Interviewer: The target is a bacterial phosphoheptose isomerase: MNPNSRDKTALLFQRYPCLAPLAGVLTAATEAVVRCHVRDGLVLLCGNGGSAADAAHISGEWLKGFLSQRPPLPGQAAALARELGDAPLAARLQRGLRAVNLCEASSIITATANDLGPELIFAQQVFALGRPGDILIGLSTSGNAENVTRAMQTARATGLTTIGFTGARPGRMDPFCDLLFKVPETETYRVQELHLPLYHALCALVEAACFGT

The starting design is a 74-residue minibinder: GKEEAYDYIRDNGLLDVYYEFRFLYNANFKAKGKKITEAELEKLFKDVAKALGVDADSPKGKKALEFFKELFLN

Co-folded model of the target and the binder:
Amino acid sequence: MNPNSRDKTALLFQRYPCLAPLAGVLTAATEAVVRCHVRDGLVLLCGNGGSAADAAHISGEWLKGFLSQRPPLPGQAAALARELGDAPLAARLQRGLRAVNLCEASSIITATANDLGPELIFAQQVFALGRPGDILIGLSTSGNAENVTRAMQTARATGLTTIGFTGARPGRMDPFCDLLFKVPETETYRVQELHLPLYHALCALVEAACFGT
Amino acid sequence: GKEEAYDYIRDNGLLDVYYEFRFLYNANFKAKGKKITEAELEKLFKDVAKALGVDADSPKGKKALEFFKELFLN
């Protein structure tokens, strides 16, 4: 583990001691996402309401630099400079992980809800986009959101690794999560308040591992 | 196998070499329907390693090359 990664993990648990029991899950999830990225895999994310905002937040932190710059590699920079016609502009792009927030594709969401059923709005996108070795991250404060549970089931059926973010109570999605961040709160907004520092730490650890030197 | 190759790349600071190699391999071979030869693979690996400050002739570099052959020649 990178020394800066240890410092970020220690700070997380200093500020949020109640999350310390999740240290093993955080390490395993970081390793899973890094392995996915090395294989040029895709990380899919889903959730409802505030958890959809969390999915957007996570994906944004991965699609461009979060805590560090991720400049193009020499061959990438050359190719970008050629097509953009502007080498300084091309150099401003940052490398990212392939992350897709499934909550933002309104046309497929409404079509699926109308034609196939509302419980399938994320599962359908997982089935269409997911490949063995990809990851699905599902956030549900109750752990009982049917559309998230169906997406987790679909991901497992098609060879994706599943990572869940839930609250303290047993949830319907729990058995379908390969890795599960079950935070010690039950009220929705308080669960989300604890999800935030966890997924910031995950994003930081993944960035350091994938793009750090 | 392939999992061992990915683990070695990650654990030995070779991620940038791997990403740059894969980018150039895709652009110059895969996208054009061309099959890379072993000689072409070795040349591309050595060029990318040199550009990124990795000694391709070190024990680490030689082992990395064997894993790149496993990943891209099959």

Where do they meet?

Designer: The binder's first helix lies against target V34, R35, V38 and R39. Its second runs from target H37, V38 and D40 across to R95 and the stretch from L73 to A79, and its third touches target P74. All structures and binding effects here are predicted by computer, not measured.

Interviewer: What does E20D do? Binder E20 rests on target L73 and P74 and hydrogen-bonds to the G75 backbone.

Designer: The modelled interaction gets much stronger, and this design becomes the baseline. D20 hydrogen-bonds to the backbones of both target G75 and Q76. Binder L24 and A51 now reach target G75 and P74, and binder R10 pairs with target E31. The shorter side chain probably places its carboxylate better while letting the helices draw closer.

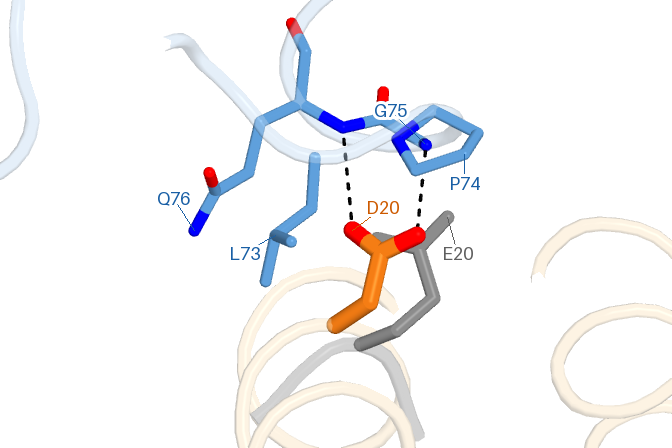
E20D beside target L73, P74, G75 and Q76, with the old side chain gray, the new one orange and target residues blue. Dashes in these pictures mark polar contacts in a single prediction; the discussion ignores those that don't recur across predictions.

Interviewer: And F23H, where the binder's phenyl ring covers target G75, Q76 and A79?

Designer: That design is expected to be a much weaker binder. H23 keeps only target Q76, and the salt bridge to target E31 disappears. The smaller, more polar ring seems to cover this patch poorly.

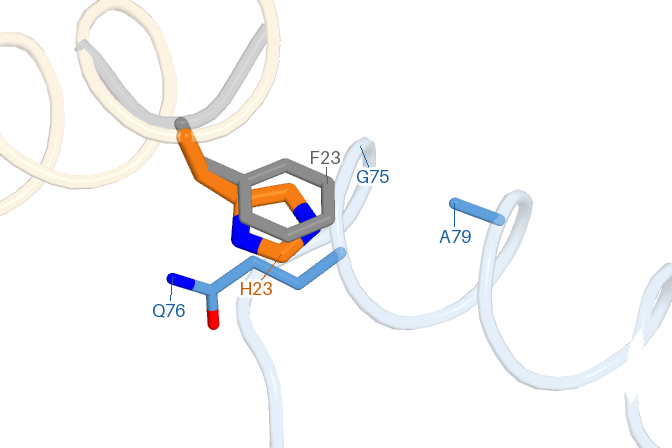
F23H with target G75, Q76 and A79.

Interviewer: Binder A27 has no lasting contact with the target. What about A27L?

Designer: The modelled interaction strengthens, so L27 joins the baseline. It only grazes target A79 and R82. Extra nonpolar cover may help, though such light contact hardly explains the gain.

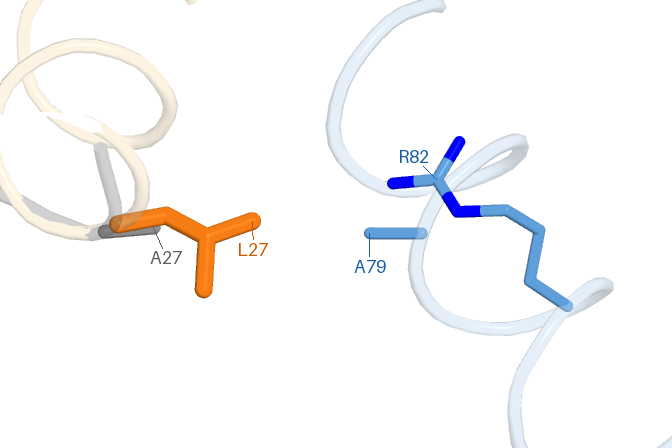
A27L near target A79 and R82.

Interviewer: How does D20P fare, replacing the aspartate bonded to the backbone of target G75 and Q76?

Designer: Predicted binding is far weaker, and no reliable bound arrangement emerges. Proline has no carboxylate for those bonds and may also distort the second helix.

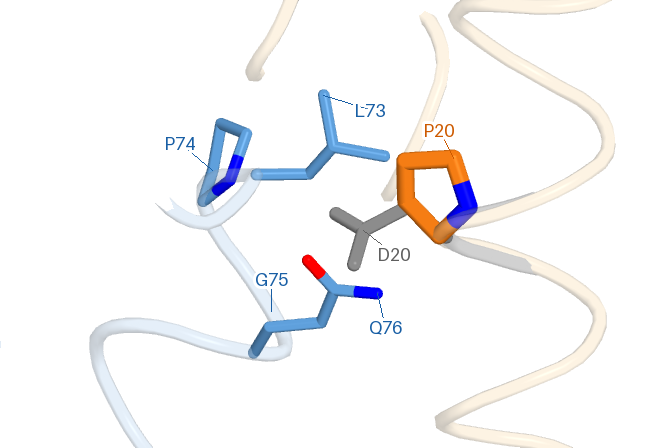
D20P overlaid on the earlier design's pose, with target L73, P74, G75 and Q76.

Interviewer: Take D11N+Y18L. Binder D11 makes no steady contact, while Y18 leans on target V38 and hydrogen-bonds to its backbone.

Designer: This is expected to be a stronger binder, and both substitutions enter the baseline. N11 stays off the target and L18 just brushes target V38, but binder R10 and L15 settle against target V34 and V38. A smaller residue at 18 may make room for them, although neither substitution can be credited alone.

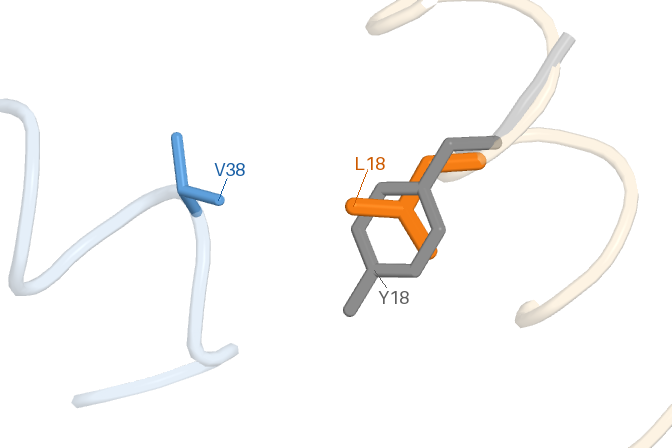
Y18L beside target V38.

Interviewer: What of R10K+D20L? Binder R10 contacts target E31 and V34, and D20 holds the backbone of target G75 and Q76.

Designer: The modelled interaction gets weaker. K10 scarcely reaches target V34, and L20 sits on target L73 and G75 without hydrogen bonds. Binder R22, F23 and L24 also lose contacts. Missing polar bonds at either substituted position could be responsible.

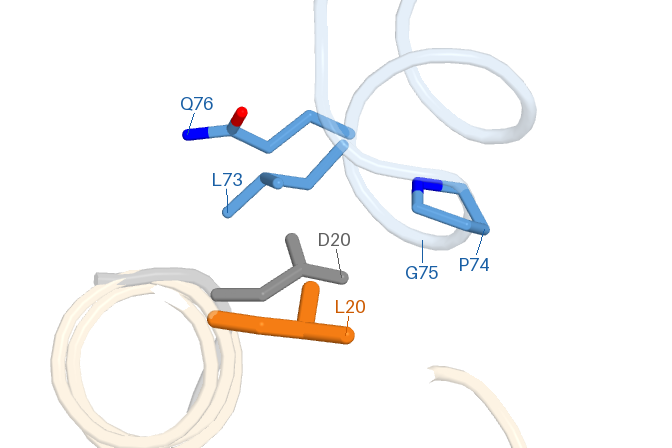
D20L with target L73, P74, G75 and Q76.

Interviewer: And Y6E+D20S? That changes the same aspartate, plus the binder tyrosine lying on target V38 and R39.

Designer: A much weaker binder is expected, with no dependable placement on the target. Serine may be too short to replace aspartate's bonds, and glutamate lacks the ring, but their effects cannot be separated.

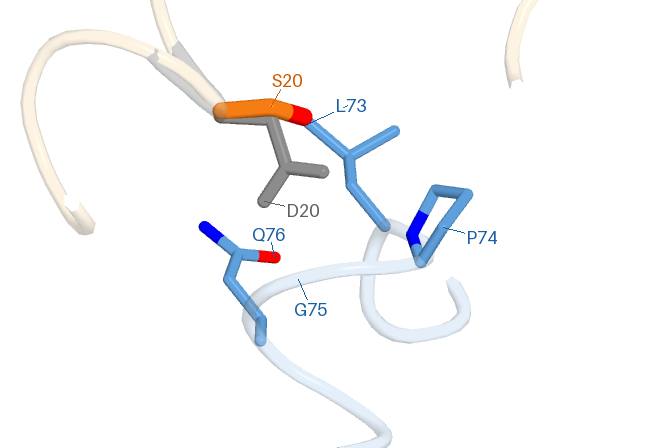
D20S overlaid on the earlier design's pose, with target L73, P74, G75 and Q76.

Interviewer: What happens with Y6E+L15Y, where both original residues touch target V38?

Designer: The modelled interaction weakens sharply. Y15 still meets target V38, while E6 leaves it and forms a salt bridge with target R39. Binder E3 loses target R35, and binder R10 loses target E31 and V34. The new charge pair apparently cannot offset a loosened first helix, whichever substitution causes that.

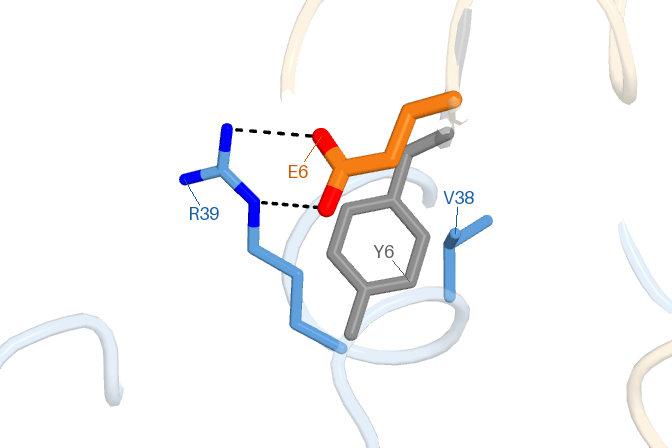
Y6E beside target V38 and R39.

Interviewer: How about Y6F, at that same contact with target V38 and R39?

Designer: Predicted binding is essentially unchanged, and the baseline keeps tyrosine. F6 makes both contacts, suggesting that the hydroxyl adds little.

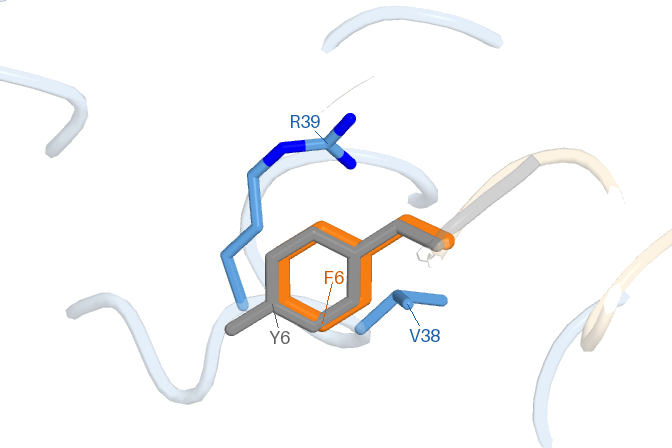
Y6F beside target V38 and R39.

Interviewer: Consider E3I+D16W. Binder E3 pairs with target R35 and R39, while D16 pairs with target R95 and touches L73.

Designer: That is expected to be a weaker binder. I3 only skims target R35. W16 contacts target L73, G212 and T213 and hydrogen-bonds to the F211 and G212 backbone. Those additions probably fail to repay the salt bridges lost at both positions.

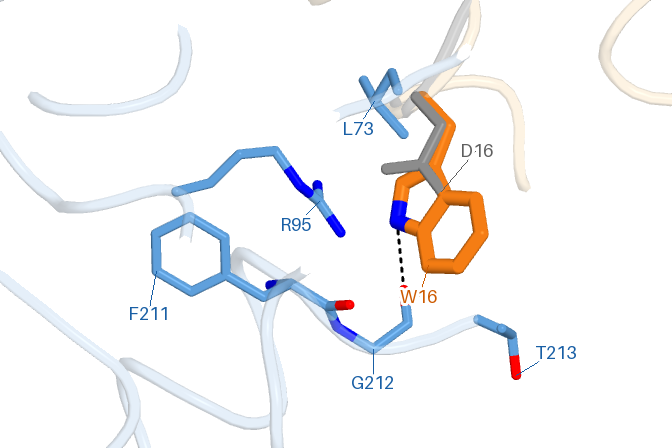
D16W with target L73, R95, F211, G212 and T213.

Interviewer: And D7L+Y19P? Binder D7 pairs with target R35, and Y19 rests on target H37 and bonds to the C210 backbone.

Designer: The modelled interaction becomes far weaker, leaving the binder's position uncertain. Proline may disrupt the second helix, and removing the acid at 7 could also contribute.

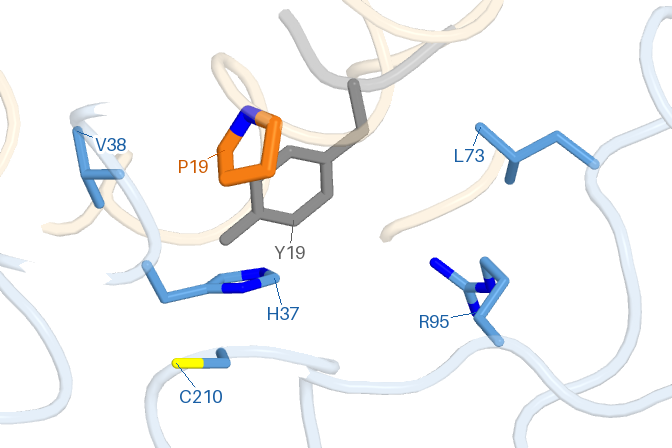
Y19P overlaid on the earlier design's pose, with target H37, V38, L73, R95 and C210.

Interviewer: Binder R22 forms a salt bridge with target D40 and a hydrogen bond to the V38 backbone. What does R22E do?

Designer: Expected binding falls steeply. E22 puts a negative charge near target D40, and binder Y19 loses its bond to target C210. Repulsion likely compounds the loss of arginine's contacts.

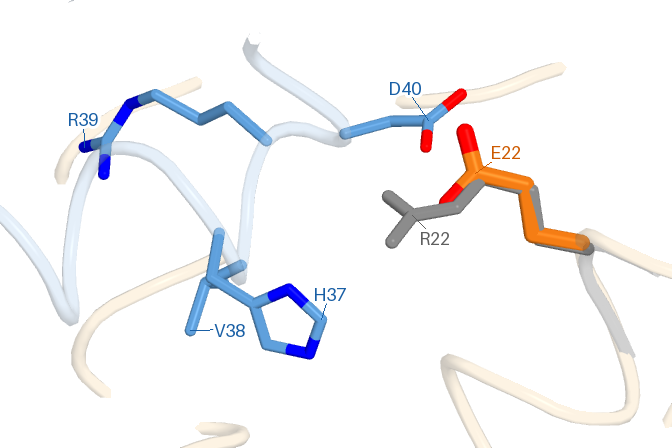
R22E with target H37, V38, R39 and D40.

Interviewer: What about K34I, at a binder loop position with no regular target contact?

Designer: The modelled interaction holds about level, so the baseline stands. I34 makes no steady contact either, which is presumably why.

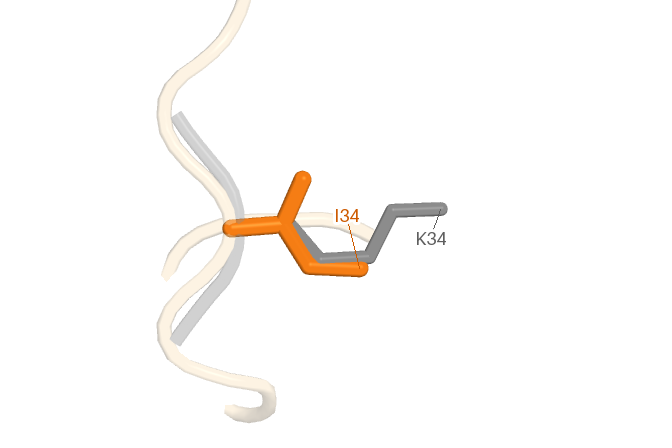
K34I, with no target residue near enough to draw.

Interviewer: And Y19S, replacing the tyrosine that meets target H37 and C210?

Designer: It is expected to bind about as well, and the baseline retains Y19. S19 only brushes target L73 and Q76, and binder R22 loses its salt bridge to target D40. The contacts don't explain why this costs so little.

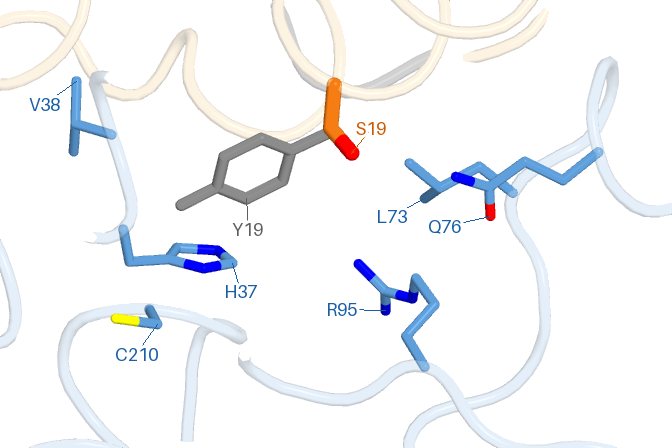
Y19S with target H37, V38, L73, Q76, R95 and C210.

Interviewer: How does E3D+L27K fare? Binder E3 pairs with target R35 and R39, and L27 grazes target A79 and R82.

Designer: Predicted binding hardly moves, and neither substitution is kept. D3 preserves both salt bridges. K27 lies against target A79 but near the positive R82, so packing and repulsion may cancel.

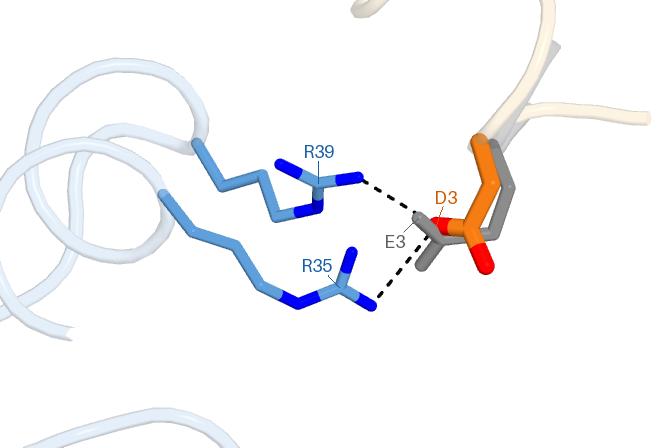
E3D beside target R35 and R39.

Interviewer: What about R22G, at the arginine contacting target D40 and the V38 backbone?

Designer: The modelled interaction gets weaker. G22 has no stable contact, and binder Y19 again loses target C210. Since the Y19S design tolerates losing the D40 salt bridge, the cost may lie in arginine's packing and backbone bond, or in glycine loosening the helix.

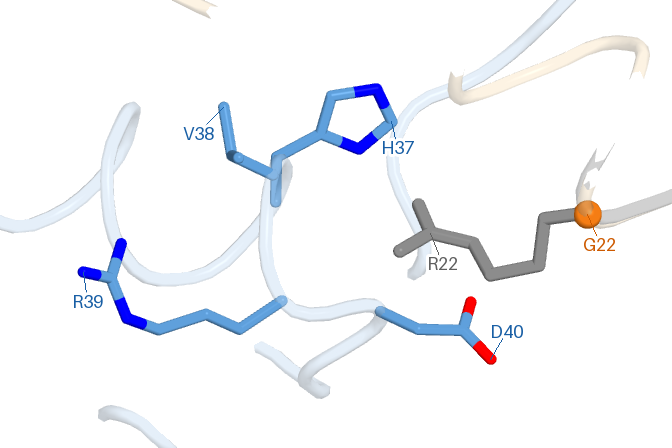
R22G with target H37, V38, R39 and D40.

Interviewer: Which design comes out best overall?

Designer: The one carrying D11N+Y18L+E20D+A27L. It has a confidently predicted interface and is expected to be a much stronger binder than the start. Its sequence is: GKEEAYDYIRNNGLLDVLYDFRFLYNLNFKAKGKKITEAELEKLFKDVAKALGVDADSPKGKKALEFFKELFLN

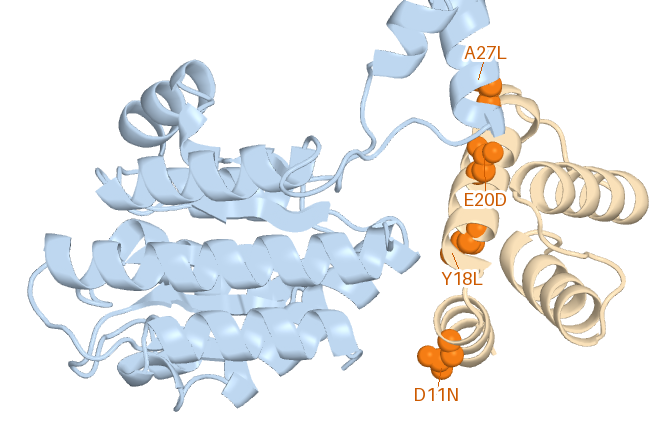
The final complex, with the target pale blue, the binder pale orange and side chains that differ from the start as orange spheres.

Interviewer: So what does this target want from a binder?

Designer: The predictions favor aspartate at binder position 20, bonded to the backbone of target G75 and Q76, phenylalanine at 23 over the adjoining patch, and arginine at 22 against target V38 and D40. Single substitutions support each of these, as well as leucine over alanine at 27.

Less certainly, because the evidence comes mostly from paired substitutions, they favor acids at binder 3, 7 and 16 facing target R35, R39 and R95, an aromatic ring at 6, arginine at 10, and asparagine at 11 together with leucine at 18. Binder position 19 tolerates serine, and 34 tolerates isoleucine.

They disfavor glutamate or glycine at binder 22, histidine at 23, proline in the contacting stretch of the second helix, and trading salt bridges or backbone hydrogen bonds for nonpolar bulk.